Swapping side chains on a nanobody against ribonuclease VapC

The surface of ribonuclease VapC from Alphaproteobacteria that this nanobody covers is mostly helical, with a few loop residues alongside. It mixes acidic side chains, which can accept hydrogen bonds, with nonpolar ones that a binder can bury.

The target sequence is: MTRAFLDSNVVVYAFSDDPRNAVAEELLGRGCEISVQVLNEFANVARRKLGFSWAEITDAVEAITTLSRIVHPLDLATHQEATRLAERYGFGFYDALIVASALRADCAVLYSEDMQHGLIVDERLRIGNPFQAE

The nanobody starts as: QVQLQESGGGLVQPGGSLRLSCAASGFDISKSHQYWVRQAPGEGREWVSVILRVGGGTYYADSVKGRFTIARDNVKNTLYLLMDSLKSDDTAVYYCAALDFSSPPISVNLHWGQGTQVTVSS

Computed backbone of the complex, before any changes:
Amino acid sequence: MTRAFLDSNVVVYAFSDDPRNAVAEELLGRGCEISVQVLNEFANVARRKLGFSWAEITDAVEAITTLSRIVHPLDLATHQEATRLAERYGFGFYDALIVASALRADCAVLYSEDMQHGLIVDERLRIGNPFQAE
Amino acid sequence: QVQLQESGGGLVQPGGSLRLSCAASGFDISKSHQYWVRQAPGEGREWVSVILRVGGGTYYADSVKGRFTIARDNVKNTLYLLMDSLKSDDTAVYYCAALDFSSPPISVNLHWGQGTQVTVSS
Repeated sequence: MTRAFLDSNVVVYAFSDDPRNAVAEELLGRGCEISVQVLNEFANVARRKLGFSWAEITDAVEAITTLSRIVHPLDLATHQEATRLAERYGFGFYDALIVASALRADCAVLYSEDMQHGLIVDERLRIGNPFQAE
Repeated sequence: QVQLQESGGGLVQPGGSLRLSCAASGFDISKSHQYWVRQAPGEGREWVSVILRVGGGTYYADSVKGRFTIARDNVKNTLYLLMDSLKSDDTAVYYCAALDFSSPPISVNLHWGQGTQVTVSS
């Protein structure tokens, strides 16, 4: 199985009333990997845009962590790698944290709608938009 | 009232087989992703297998791929895990879980069973 990492927007779509939710649910259910940063961004969006109560967010985070093969912590090394990536590739910093986590996890693919589809980071991590036909 | 009840665990020799069942009540398993998760003594929970609600796609952890088969029977509202070629490393409490997307407003309901013990020992 190709090891894949999910960006926060994919996880959010799994909980949204949106045409993309079926693809997002499949990816979330597949046993992909995520960063704790994805959980942080999910909680923020769920509260502000989806109207979840904190109890509902807690339940959703439990589901996300149970479905994830690995939930990677954030540490200083990941932060330092994110700084390098933000400078080199122009990522927003929180996106750079997610990319850094995917690289350090040695995943082959990072699924994201908002990052550049097809970009190869450090010659080893491909960013793929799972909602876009190829 | 939502319930998941596992059964079929037991003691088995290496190389043996078991079939686990997870009977669901209070919700329609066809509207959920269903999972097997296991926990060995002194370890965290390990995702084992999933069957997706749409299309019935199945996925397995690398440690069990080729040896375990997840299946469901929507008429009986029951999830199964067929385990072949069992190894001592497979010794764990096995839980079924269901991620239920059927409740309005859109929210996620994660339901857990109580677990069934599988012991693989000579």

All structures and binding effects described here are computed, and none is measured. Residues are numbered sequentially along each chain, with no antibody numbering scheme, and CDR1, CDR2 and CDR3 are the nanobody's binding loops.

The first variant makes the swap Gly55→Ser in CDR2, where the glycine has no lasting contact with the target. It is predicted to bind much more tightly and becomes the best design so far. Ser55 hydrogen-bonds to the target's Glu26, and other contacts shift, with the binder's His33 now resting against target Glu25. A small hydroxyl suits a carboxylate, though the adjusted fit may also contribute.

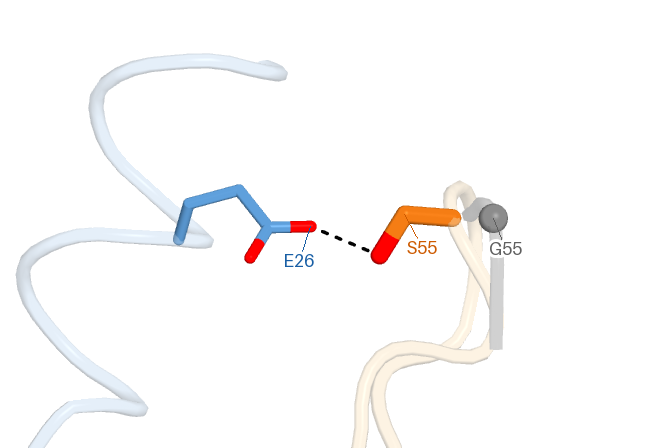
Gly55→Ser beside target Glu26, with the old binder laid onto the new pose, the old residue gray, the new one orange and the target blue. Dashes in these pictures mark polar contacts in a single prediction; the discussion ignores those that don't recur across predictions.

Next comes Leu52→Met/Ile106→Thr. Leu52 in CDR2 lies against target Glu26, while Ile106 in CDR3 touches the target's Ser16, Asp17 and Phe52. Predicted affinity decreases sharply, and the pair is dropped. Met52 adds contact with target Gly29, but Thr106 loses the isoleucine's partners, and neighboring CDR3 residues lose their hydrogen bonds to target Glu56. A loosened CDR3 is a plausible cause, although this variant alone cannot separate the swaps.

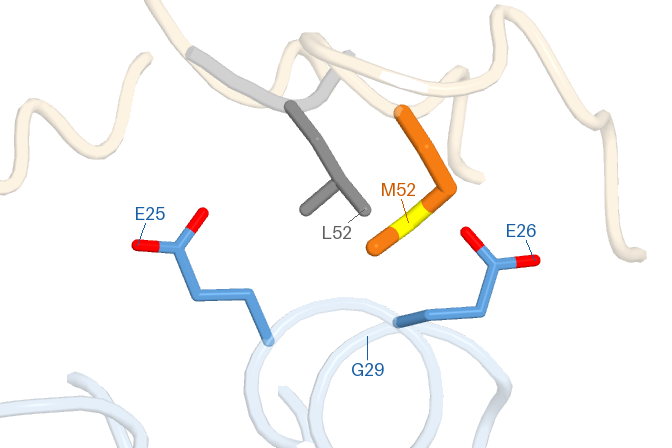
Leu52→Met with target Glu25, Glu26 and Gly29.

In CDR1, His33→Trp/Gln34→Ser replaces a histidine that touches target Glu25 and a glutamine with no regular partner on the target. The variant is superior by the score, so both swaps join Ser55 in the best design so far. Trp33 lies against the target's Ala14, Phe15, Glu25, Leu28, Ala63 and Leu67, and hydrogen-bonds to Glu25. Its broad ring seems to fill a largely nonpolar hollow. Ser34 makes no steady contact, which makes tryptophan the likelier contributor without proving it.

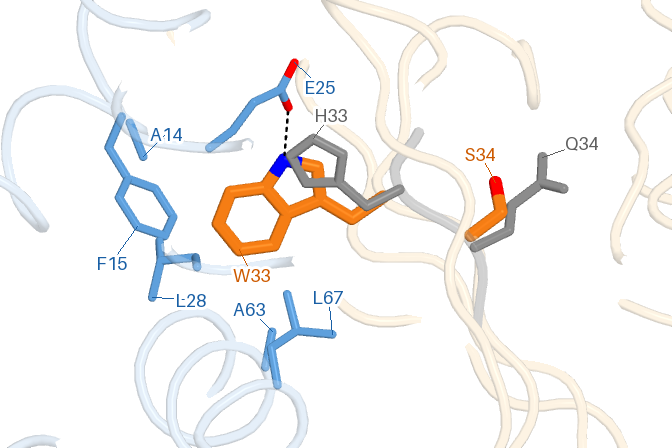
His33→Trp/Gln34→Ser with target Ala14, Phe15, Glu25, Leu28, Ala63 and Leu67.

Val54→His/Val108→Asn changes two valines. Val54 in CDR2 touches target Ala22 and Glu25, and Val108 in CDR3 touches target Phe15, Phe52 and Glu56, each also bonding to its glutamate through the backbone. The variant is predicted to bind far more weakly and is set aside. His54 hydrogen-bonds to target Asn21 and Glu25, but Asn108 only grazes target Asp59. Losing the nonpolar cover on the phenylalanines may outweigh the new bonds.

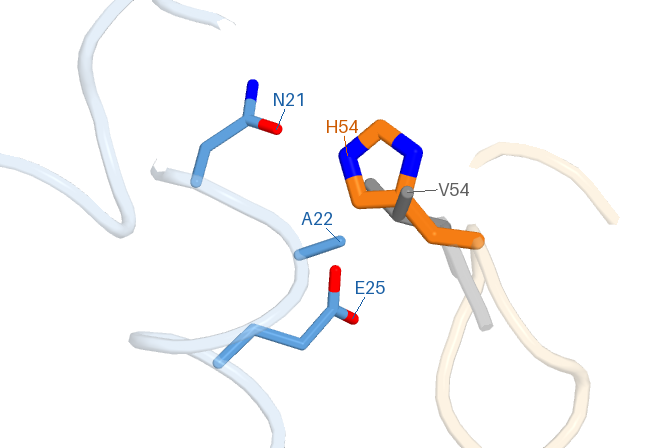
Val54→His with target Asn21, Ala22 and Glu25.

Trp33→Tyr/Tyr59→His alters the tryptophan in the hollow and a CDR2 tyrosine that hydrogen-bonds to target Glu26 and lies along target Gly29 and Arg30. The combination is expected to hurt and is not kept. His59 retains most of the old contacts. Tyr33 hydrogen-bonds to the target's Glu25 and Ala14 backbone but gives up the nonpolar packing, probably because its smaller ring cannot span the hollow.

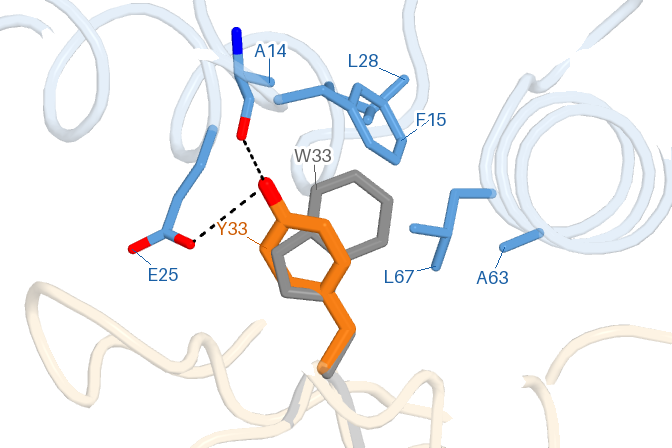
Trp33→Tyr with target Ala14, Phe15, Glu25, Leu28, Ala63 and Leu67.

Pro104→Gly removes a CDR3 proline that just brushes target Asp17. Predicted affinity is about the same, so proline stays. The glycine finds no steady partner, suggesting that this position matters little. The binder's Ser107 and Val108 also lose their hydrogen bonds to target Glu56, so those bonds appear dispensable.

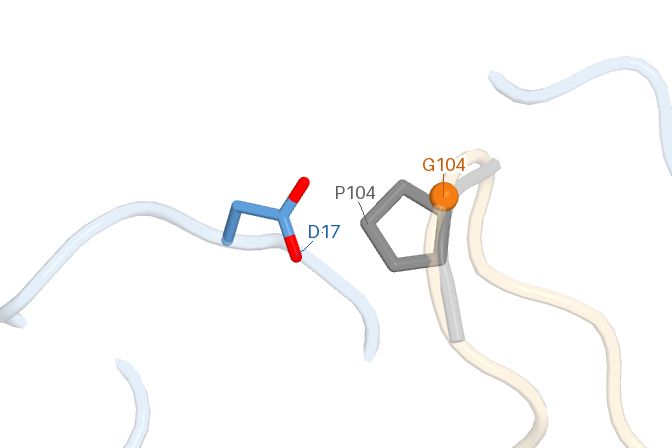
Pro104→Gly near target Asp17.

Tyr59→His now appears alone, again replacing the ring beside target Glu26, Gly29 and Arg30. It is roughly level by the score and is not adopted. Histidine keeps the Glu26 hydrogen bond and the contacts with Gly29 and Arg30, which apparently suffices. This points to Trp33→Tyr as the main cost in the earlier pair.

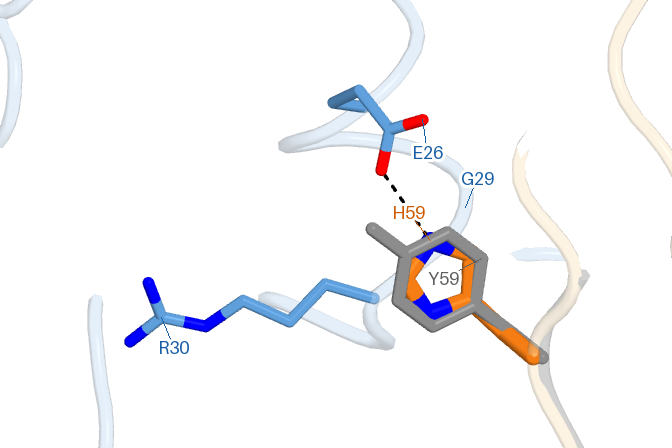
Tyr59→His with target Glu26, Gly29 and Arg30.

Leu52→Met also gets a variant of its own, with the leucine now touching target Glu25, Glu26 and Gly29. Predicted binding hardly moves, and leucine remains. Met52 rests against target Glu25 and Leu67, so one flexible nonpolar chain seems able to stand in for another. Ile106→Thr thus looks like the cause of the earlier loss, though CDR1 has changed since then.

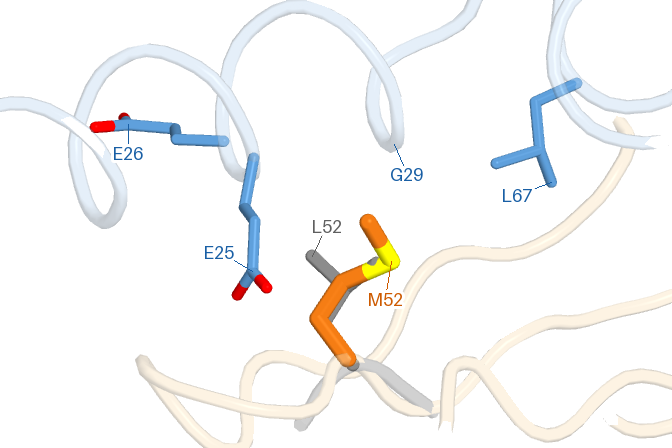
Leu52→Met with target Glu25, Glu26, Gly29 and Leu67.

Leu52→Arg puts a positive charge in the same spot, next to the two target glutamates. This variant is predicted to bind much more weakly and is discarded. Arg52 hydrogen-bonds to the backbone of target Glu25 but forms no salt bridge, and the backbone hydrogen bonds linking binder Arg53 and Val54 to that glutamate disappear. The long, charged chain probably disturbs how CDR2 sits, so nearby acids do not guarantee a home for arginine.

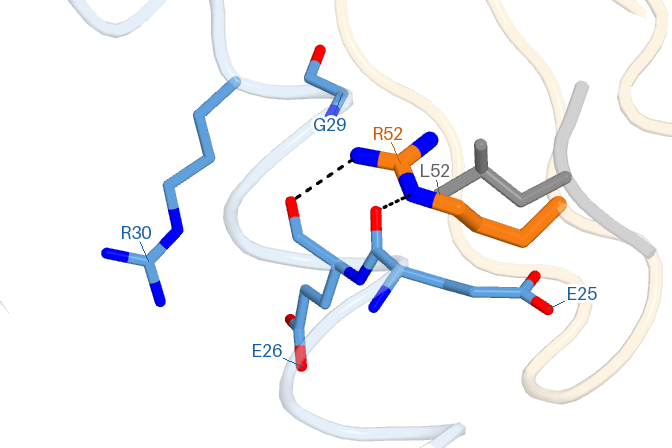
Leu52→Arg with target Glu25, Glu26, Gly29 and Arg30.

Leu52→Ile/Leu110→Val changes that leucine again, along with one in CDR3 that touches target Asp59 and Glu62. The result is far inferior by the score, and both leucines stay. Ile52 no longer reaches target Gly29, while Val110 keeps a backbone hydrogen bond to Asp59 but loses Glu62. Both new side chains branch close to the backbone, which may fit poorly, but either could be responsible.

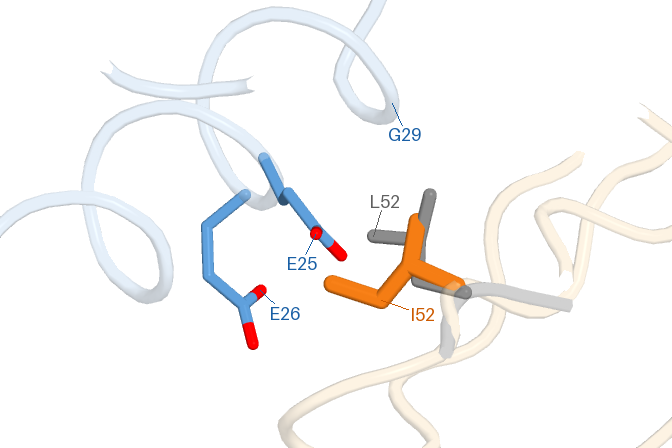
Leu52→Ile with target Glu25, Glu26 and Gly29.

Within CDR2, Gly57→Asn/Tyr59→Arg replaces a glycine that skims target Glu26 and the tyrosine that hydrogen-bonds to it. Predicted affinity decreases, so neither swap is carried forward. Asn57 now bonds to Glu26, and Arg59 to the backbone of target Gly29 and Arg30, but the binder's Ser55 loses its hold on Glu26. The new bonds may simply displace better-placed ones.

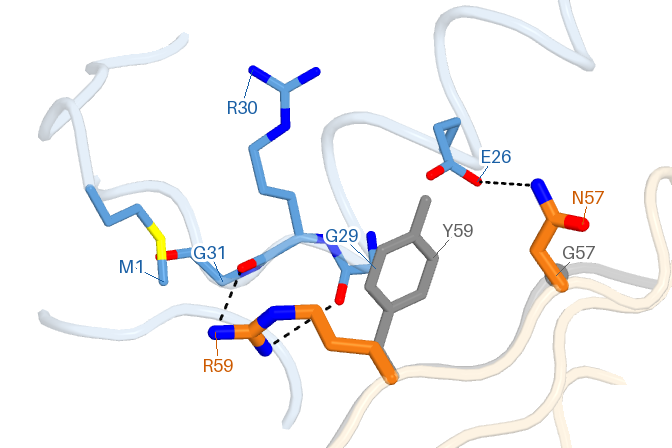
Gly57→Asn/Tyr59→Arg with target Met1, Glu26, Gly29, Arg30 and Gly31.

Val50→Met/Val108→His involves a CDR2 valine resting on target Leu67 and the CDR3 valine against target Phe15, Phe52 and Glu56. The pair is expected to hurt badly and is left behind. Met50 still touches Leu67, whereas His108 keeps only Phe52. As with asparagine, a more polar residue at 108 seems a poor match for the aromatic patch, although neither swap is tested alone.

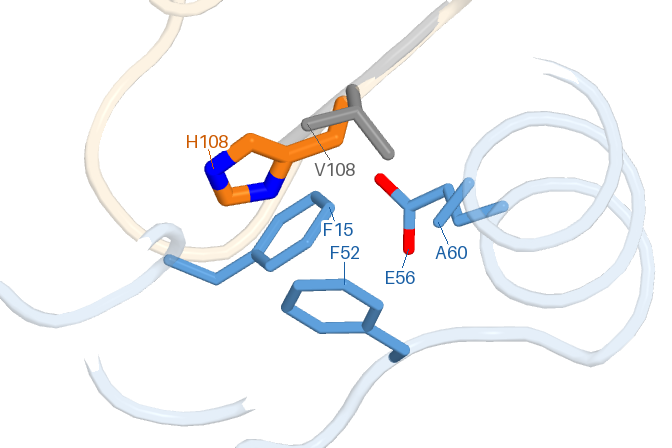
Val108→His with target Phe15, Phe52, Glu56 and Ala60.

Arg53→Pro/Ile106→Thr changes a CDR2 arginine with a backbone hydrogen bond to target Glu25, plus the isoleucine on target Ser16, Asp17 and Phe52. Predicted affinity decreases steeply, and the best design so far stands. Pro53 touches Glu25, Thr106 again loses the isoleucine's partners, and the binder's Trp33 parts from target Ala14, Phe15 and Ala63. The shared threonine in two large losses suggests that position 106 needs nonpolar bulk.

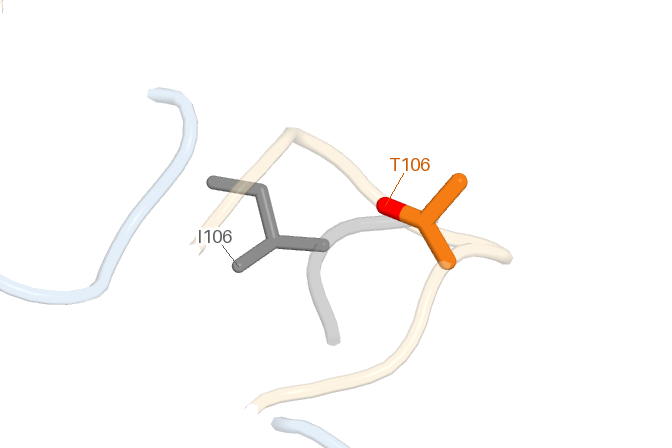
Ile106→Thr, with the old binder laid onto the new pose and no target residue close enough to draw.

Leu52→Phe/Arg53→Pro replaces the leucine on target Glu25, Glu26 and Gly29 together with its arginine neighbor, bonded to Glu25. The variant is predicted to bind about as tightly and is not kept. The binder's new phenylalanine reaches target Leu28 and Leu67, while Pro53 hardly meets Glu25 and binder Ser55 loses Glu26, so gains and losses may cancel. Proline being tolerated here casts further suspicion on Thr106.

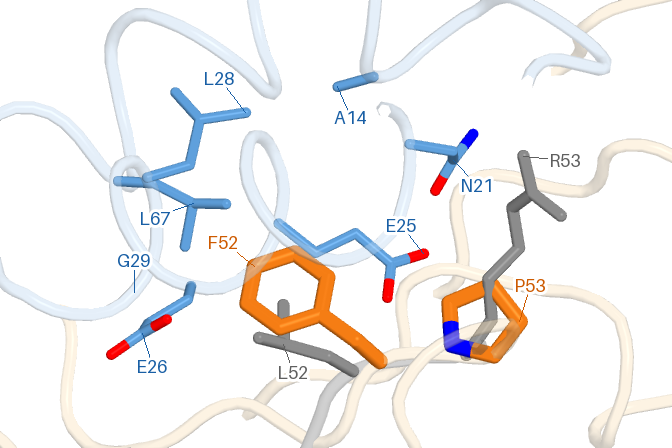
Leu52→Phe/Arg53→Pro with target residues including Glu25, Glu26, Leu28, Gly29 and Leu67.

Ser55→His exchanges the serine that hydrogen-bonds to target Glu26 and, through the backbone, to target Glu25. Predicted affinity is essentially unchanged, and serine is retained. His55 makes only glancing contact with target Ala22, Glu25 and Glu26. A new salt bridge from binder Arg53 to Glu25 might compensate, but the contacts do not fully explain the tie.

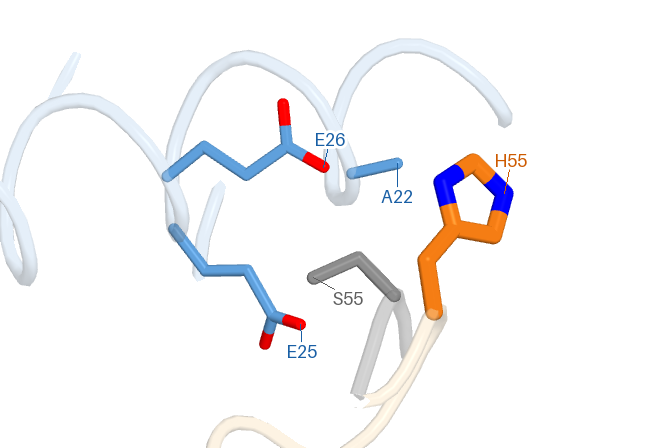
Ser55→His with target Ala22, Glu25 and Glu26.

The best design overall carries Gly55→Ser/His33→Trp/Gln34→Ser. It is predicted to bind far more tightly than the starting nanobody, and its interface is modelled with confidence.

Its sequence is: QVQLQESGGGLVQPGGSLRLSCAASGFDISKSWSYWVRQAPGEGREWVSVILRVSGGTYYADSVKGRFTIARDNVKNTLYLLMDSLKSDDTAVYYCAALDFSSPPISVNLHWGQGTQVTVSS

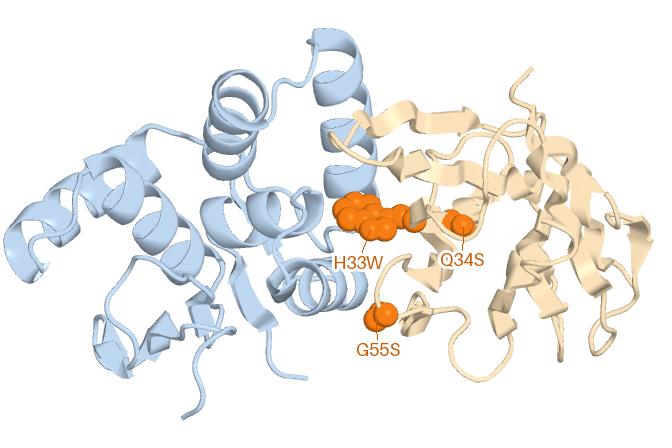
The final complex, with the target pale blue, the binder pale orange and the side chains that differ from the start as orange spheres.

Against this target, the predictions favor tryptophan at binder position 33, where it covers the nonpolar hollow around target Phe15, Leu28 and Leu67 while bonding to Glu25. In CDR2 they favor side chains capable of hydrogen bonding near target Glu26: serine over glycine at 55 and tyrosine at 59, with histidine about as good at either. Binder position 52 suits leucine or methionine, and accepts phenylalanine alongside Pro53.

In CDR3, the predictions favor keeping nonpolar Ile106 and Val108 against the target's phenylalanine patch, though that evidence comes from paired swaps. They argue against arginine at 52, tyrosine at 33, polar replacements at 106 or 108, and the pairs Ile52/Val110 and Asn57/Arg59. Extra hydrogen bonds or salt bridges are not expected to rescue a design that gives up its nonpolar packing.